Biochemist: How does a small helical binder grip a site where alanines and a glycine, with little side chain to offer, sit among polar and charged residues? The target is a DUF995 domain-containing protein from unclassified Alphaproteobacteria.

Its sequence is MQTKKQMTVAMIAMLGVIALDSNVAAQQKFQKLSGAQIQARFPGMELTDEAHWGEVLERNGTLTITSMGHKSVGKWRIQKNQLCLETGGEPGGGCYEVWLSGRNVELRSQASTTPMEAVLQKPALGR

The starting 65-residue minibinder is PPPPSPEEEEEEERERTYRLLDAIMENVPPNQRLEAIQRAIANAESEIAREALIAFLKEYLREQQ

This is the structural model for those sequences.
Amino acid sequence: MQTKKQMTVAMIAMLGVIALDSNVAAQQKFQKLSGAQIQARFPGMELTDEAHWGEVLERNGTLTITSMGHKSVGKWRIQKNQLCLETGGEPGGGCYEVWLSGRNVELRSQASTTPMEAVLQKPALGR
Amino acid sequence: PPPPSPEEEEEEERERTYRLLDAIMENVPPNQRLEAIQRAIANAESEIAREALIAFLKEYLREQQ
Repeated sequence: MQTKKQMTVAMIAMLGVIALDSNVAAQQKFQKLSGAQIQARFPGMELTDEAHWGEVLERNGTLTITSMGHKSVGKWRIQKNQLCLETGGEPGGGCYEVWLSGRNVELRSQASTTPMEAVLQKPALGR
Repeated sequence: PPPPSPEEEEEEERERTYRLLDAIMENVPPNQRLEAIQRAIANAESEIAREALIAFLKEYLREQQ
């Protein structure tokens, strides 16, 4: 199948130094996800504030929660185009509209005027 | 430039798949979307793409009820 590519590593090294950061502000707008888009993007991934909490959406519907160093288990599902989280006694339970910009997530609900902010990423290894 | 890591390759694959699904929902008439999604699944080049497309289709069908 594969043709061995005889790419010289030295040429690549010379060009890698000039790589520019092309962060484009056009990715700052949040877009609301449908339930199908949530189902495509969220299973197997982690929602986290990168500091205090993380919630892994297991593909079987289990929610694995780490908050302030404590672990617990809940459930997640999609209902009426919303991400519904069952967190037990942990904060953040309920059903949310999912708004996405790049990897930045806002969970929006009628229960609060301030959306819950998170990052969508691969689960951290070793936790 | 150094070659992309396995993690970067997976992310690029997911991004391509998400763009395909967005294009289907934006450009394909509603009565043709199911067929377009099924064709995308049949043509998926990787398990990462196939899994995302199937997950999308399952929920899409639930939403149609």

Structural biologist: Binder helices 1 and 3 meet a target helix bearing Gly35, Ala36, Gln37, Gln39, Ala40 and Arg41. All structures and binding outcomes here are computed, not measured. Each variant is built on the incumbent, the best design so far, and compared with it.

Biochemist: What do p.Tyr18Leu, p.Glu26Gln and p.Ala52Ile do?

Structural biologist: This variant ranks far better and becomes the incumbent. In helix 1, Tyr18 lies against target Arg41, whereas Leu18 also reaches Ala40. In helix 3, Ile52 covers that same alanine, which Ala52 only grazes. Burying its methyl group plausibly helps, though no substitution is isolated. Position 26 makes no lasting contact either way. Binder Arg14 gains contacts with target Arg41 and Met45, while binder Asp22 and Glu51 lose their links to target Gln37 and Arg59, respectively.

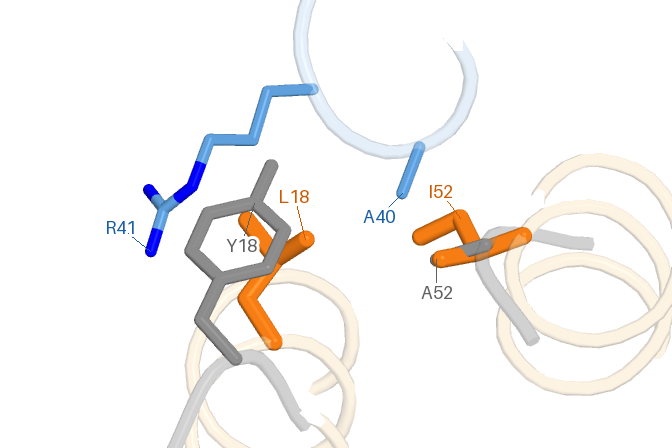
Substitutions p.Tyr18Leu and p.Ala52Ile beside target Ala40 and Arg41, with old side chains gray, new ones orange and target residues blue. Dashes in these pictures mark polar contacts in a single prediction; the text counts only contacts that most of the models share.

Biochemist: And p.Leu21Tyr, p.Asp22His and p.Glu63Lys?

Structural biologist: Computed binding drops sharply. The binder cannot be placed reliably, so explanations are inferences from the incumbent. There, Asp22 forms a salt bridge with target Arg41, and Glu63 hydrogen-bonds to the backbone of target Gly35 and Ala36. Exposed amides at the start of a helix should suit a carboxylate much better than lysine.

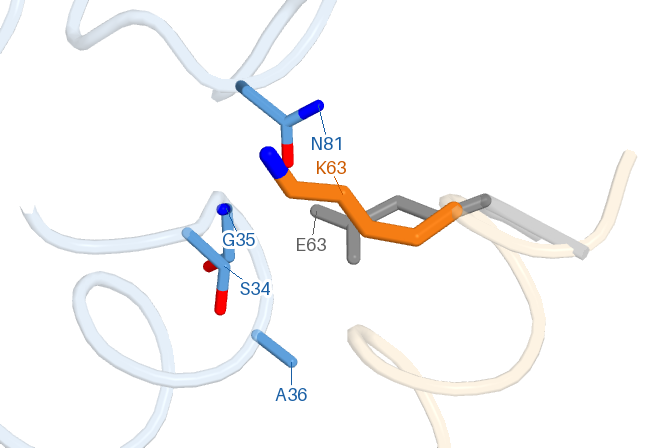
Substitution p.Glu63Lys overlaid on the incumbent's pose, near target Gly35 and Ala36.

Biochemist: What about p.Glu7Gln, p.Glu51Asp and p.Glu63Gln?

Structural biologist: They rank far worse, leaving the binding mode uncertain. Binder Glu7 and Glu51 only brush the target, so suspicion falls on position 63, where glutamine can hydrogen-bond but lacks the charge.

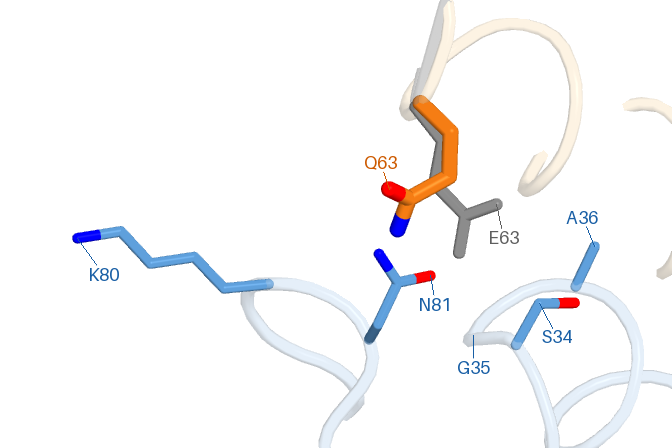
Substitution p.Glu63Gln overlaid on the incumbent's pose, near target Gly35 and Ala36.

Biochemist: How do p.Asp22Glu and p.Phe56Trp fare?

Structural biologist: They are expected to reduce affinity greatly, and no dependable complex emerges. Phe56, in helix 3, rests on target Ala36, Gln37 and Ala40. An indole may be too bulky there, and the longer acid may misalign the salt bridge.

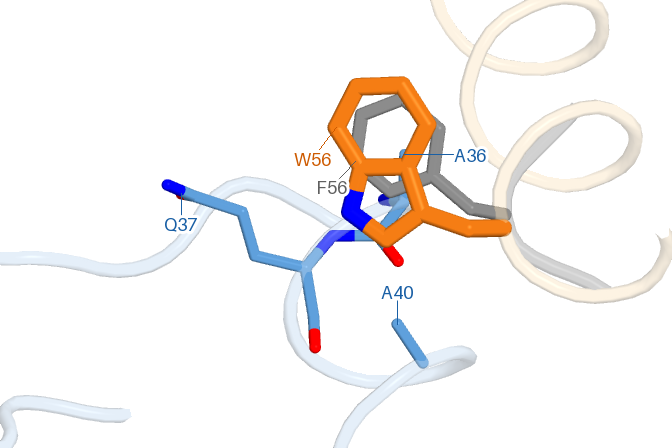
Substitution p.Phe56Trp overlaid on the incumbent's pose, with target Ala36, Gln37 and Ala40.

Biochemist: And p.Leu18Phe with p.Asp22Ser?

Structural biologist: The pair ranks far worse, with no trustworthy placement. Serine cannot keep the salt bridge to target Arg41, and a rigid ring may fit beside target Ala40 less well than leucine.

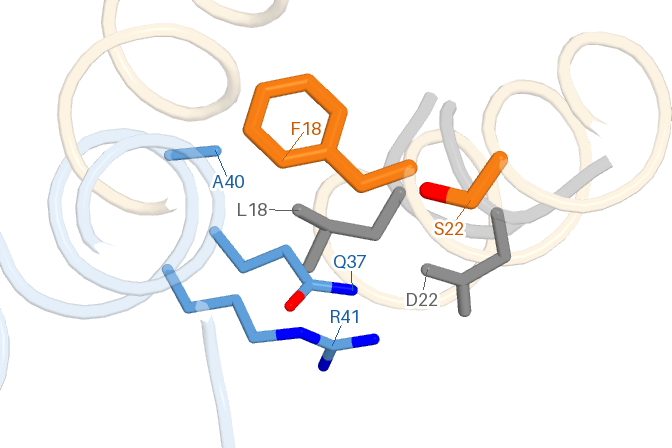
Substitutions p.Leu18Phe and p.Asp22Ser overlaid on the incumbent's pose, with target Gln37, Ala40 and Arg41.

Biochemist: What follows from p.Arg14Glu, p.Ile52Leu and p.Glu59Phe?

Structural biologist: Computed binding goes down steeply, and the docking is unresolved. In the incumbent, Arg14 hydrogen-bonds to the backbone of target Arg41 and leans on Met45, while binder Glu59 fits against target Gly35, Ala36, Gln39 and Ile78. Glutamate cannot donate arginine's hydrogen bond, phenylalanine may crowd its neighbors, and leucine may cover target Ala40 differently.

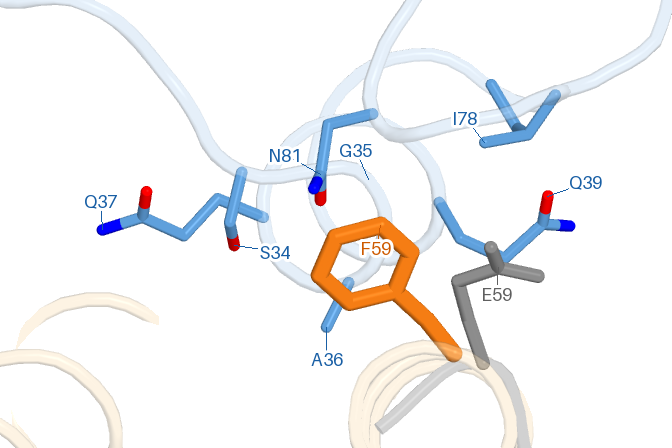
Substitution p.Glu59Phe overlaid on the incumbent's pose, near target Gly35, Ala36, Gln39 and Ile78.

Biochemist: What of p.Arg14Gln and p.Phe56Thr?

Structural biologist: They are expected to hurt badly. No convincing arrangement is found, but glutamine probably falls short of the target backbone, and threonine would cover less of the target helix than phenylalanine.

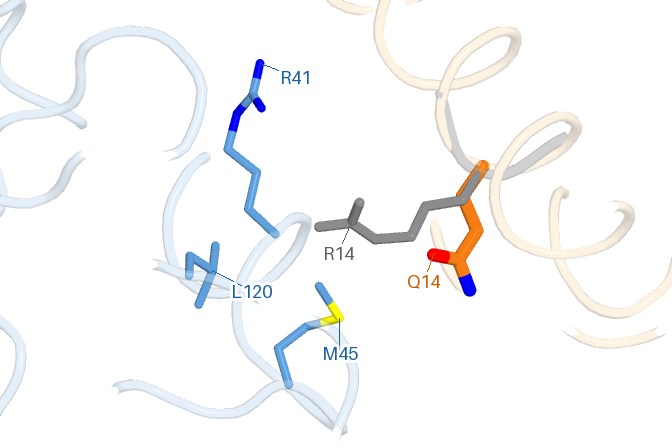
Substitution p.Arg14Gln overlaid on the incumbent's pose, with target Arg41, Met45 and Leu120.

Biochemist: And p.Glu11Leu, p.Ile52Pro and p.Glu59Ile?

Structural biologist: That variant ranks worse. Leu11 settles against target Lys122, which Glu11 hardly reaches, but Pro52 nearly loses target Ala40 and may distort helix 3, and Ile59 gives up target Ile78. Binder Arg14 gains a hydrogen bond to the Ala40 backbone yet approaches the like-charged target Arg59, which pairs with binder Glu51 again. The costs apparently outweigh the gains.

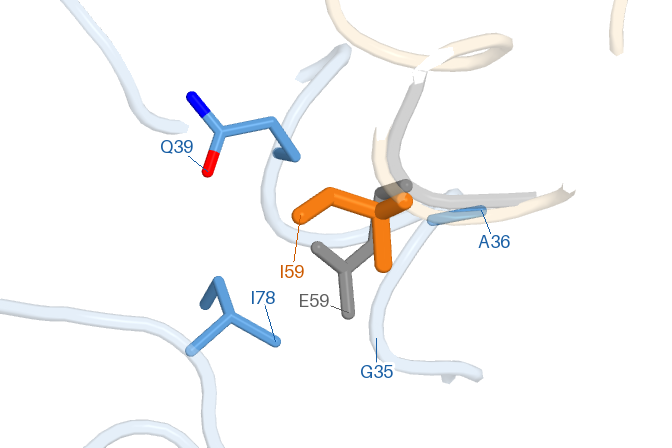
Substitution p.Glu59Ile with target Gly35, Ala36, Gln39 and Ile78.

Biochemist: How about p.Leu18Tyr, p.Phe56Tyr and p.Glu63Tyr?

Structural biologist: A large loss of affinity is expected, with the geometry in doubt. The tyrosines may undo leucine's fit on target Ala40, push a hydroxyl into the contact at 56, and forfeit the carboxylate's hold on the target backbone.

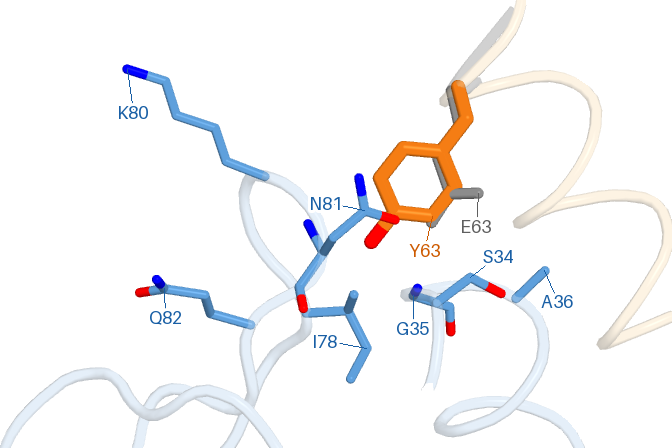
Substitution p.Glu63Tyr overlaid on the incumbent's pose, near target Gly35, Ala36 and Asn81.

Biochemist: And p.Arg14Leu, p.Phe56Asn and p.Tyr60His?

Structural biologist: These rank far worse and yield no credible complex. Binder Tyr60 only skims target Ala36, so losing arginine's hydrogen bond and phenylalanine's broad nonpolar face seems the likelier cause.

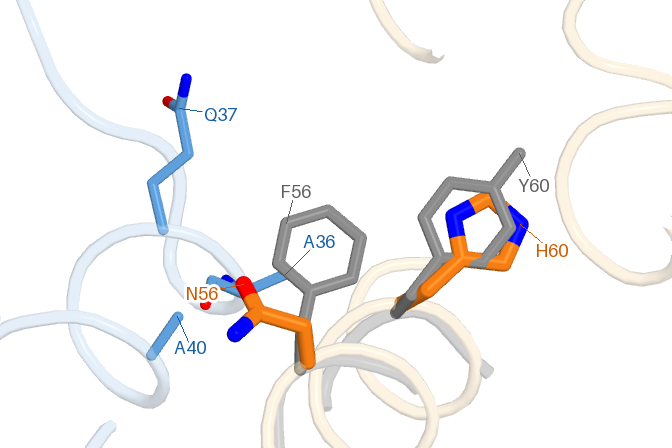
Substitutions p.Phe56Asn and p.Tyr60His overlaid on the incumbent's pose, with target Ala36, Gln37 and Ala40.

Biochemist: What do p.Glu11Ser and p.Glu63Asp give?

Structural biologist: Computed binding falls a long way, and the placement is unreliable. Binder Glu11 scarcely meets the target. Asp63 keeps the charge but, one methylene shorter, may miss the target's backbone amides.

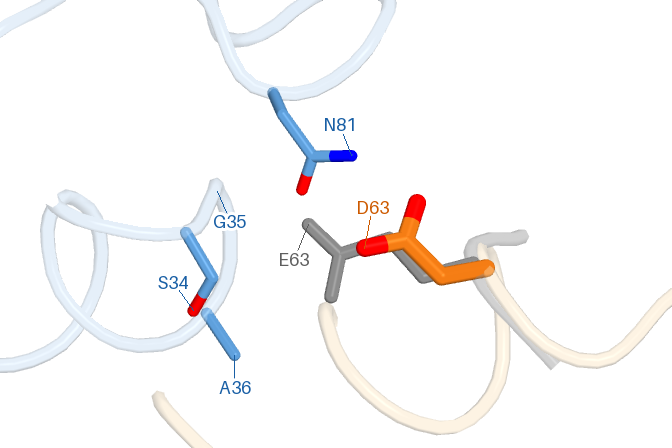
Substitution p.Glu63Asp near target Gly35, Ala36 and Asn81.

Biochemist: And p.Arg19Pro with p.Leu21Ala?

Structural biologist: Together they are expected to enhance affinity, and both join the incumbent. Neither new helix 1 residue holds a target contact, and Leu21's faint touch on target Ala40 disappears. However, binder Asp22 regains its hydrogen bond to target Gln37 and binder Met25 now lies against that glutamine, while binder Ala55 leaves target Gln39. Proline and the smaller alanine may let helix 1 resettle.

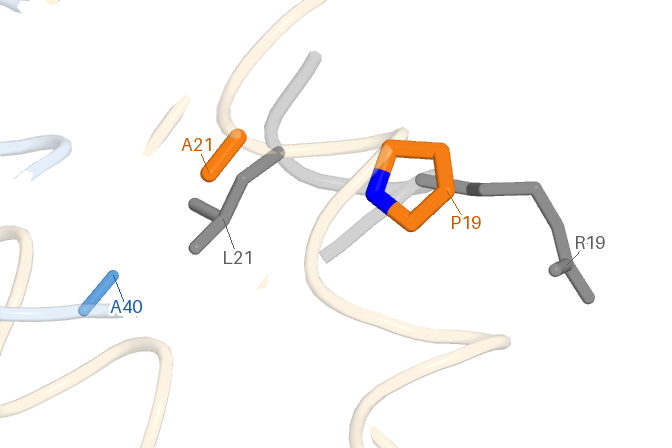
Substitutions p.Leu21Ala and p.Arg19Pro with target Ala40.

Biochemist: What about p.Arg14Lys, p.Ile52Thr and p.Glu63Asp?

Structural biologist: The variant ranks far worse, without a clear binding mode. In this incumbent, Glu63 hydrogen-bonds to the backbone of target Lys80 and Asn81, and aspartate may again be too short. Lysine lacks arginine's flat guanidinium, and threonine offers target Ala40 less nonpolar surface.

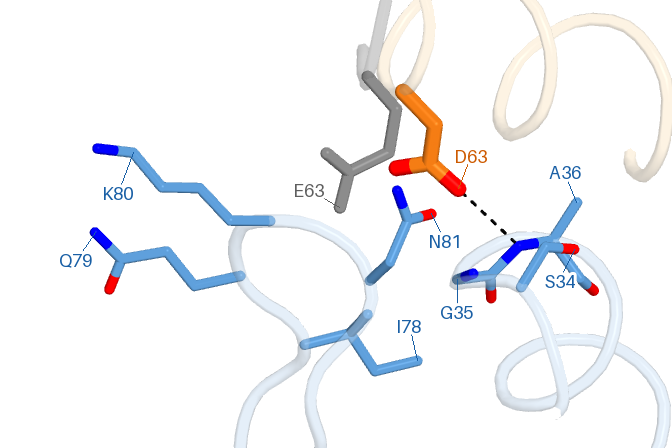
Substitution p.Glu63Asp near target Gly35, Lys80 and Asn81.

Biochemist: And p.Leu18Val, p.Asp22Glu and p.Arg62Lys?

Structural biologist: They are expected to hurt greatly, and the complex is poorly defined. Each keeps its chemical class but alters reach, which may matter for Leu18 at target Ala40, Asp22 at target Gln37 and Arg41, and Arg62's hydrogen bond to the backbone of target Ile78.

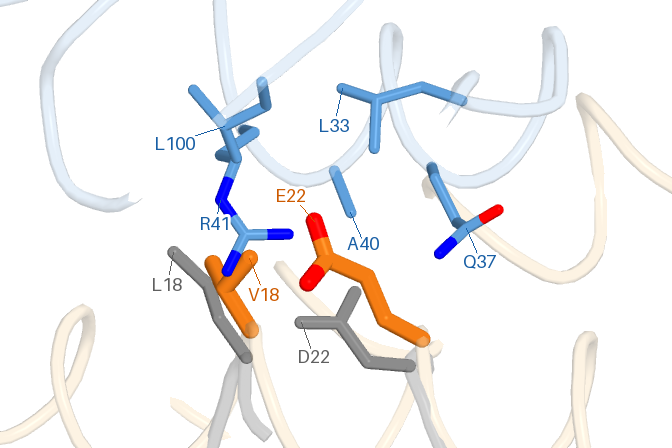
Substitutions p.Leu18Val and p.Asp22Glu overlaid on the incumbent's pose, near target Gln37, Ala40 and Arg41.

Biochemist: How do p.Asn31Glu and p.Ile48Thr fare?

Structural biologist: Computed binding goes up, so both are kept. These positions, in helices 2 and 3, have no persistent target contact before or after, so contacts do not explain the gain.

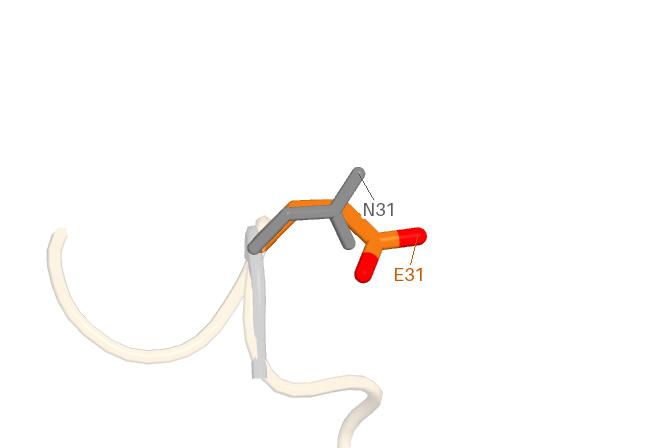
Substitution p.Asn31Glu, with the old binder overlaid on the new pose and no target residue close enough to draw.

Biochemist: And p.Glu7Asp, p.Arg14Phe and p.Phe56Tyr?

Structural biologist: They rank far worse, and the binder's position is uncertain. Glu7 is peripheral, but Phe14 cannot supply arginine's hydrogen bond, and Tyr56's hydroxyl may sit poorly against the target's alanines.

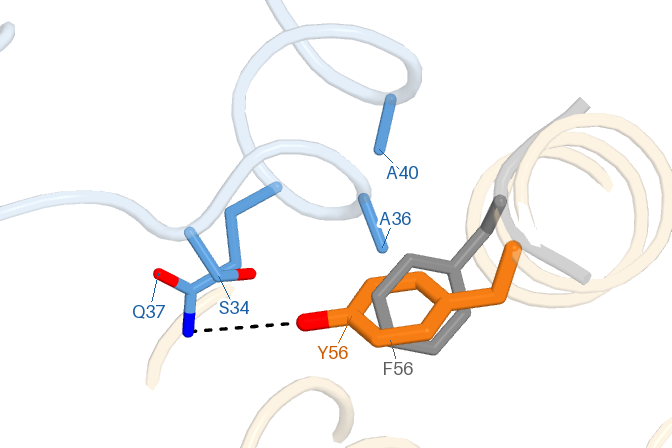
Substitution p.Phe56Tyr near target Ala36, Gln37 and Ala40.

Biochemist: Which design is best overall?

Structural biologist: The one carrying p.Tyr18Leu, p.Arg19Pro, p.Leu21Ala, p.Glu26Gln, p.Asn31Glu, p.Ile48Thr and p.Ala52Ile. It ranks far better than the start, with a confidently predicted interface.

Its sequence is PPPPSPEEEEEEERERTLPLADAIMQNVPPEQRLEAIQRAIANAESETAREILIAFLKEYLREQQ

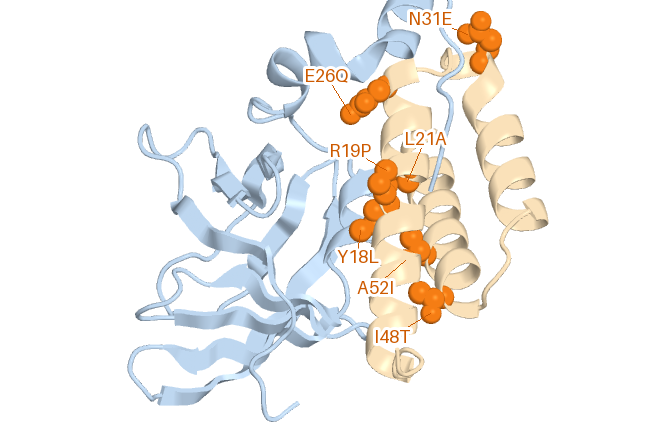
The final complex, with the target pale blue, the binder pale orange and side chains that differ from the start as orange spheres.

Biochemist: So what does this target want from a binder?

Structural biologist: The predictions favor a fitted nonpolar cluster of Leu18, Ile52 and Phe56 around target Ala40. Nearby, they favor long charged side chains that hydrogen-bond to the target's backbone: Arg14 to Arg41, Arg62 to Ile78, and Glu63 to Gly35 and Ala36. The shorter Asp22 engages target Gln37 and Arg41, and Glu59 spans the target helix and Ile78. Met25 against target Gln37 and Gln26 bonded to target Gln31 complete the interface.

They disfavor replacing Arg14, Asp22, Phe56 or Glu63, even with close relatives, as well as rings at 18, nonpolar replacements at 59 and giving up isoleucine at 52. Because the substitutions come in groups, each of these warnings is an inference.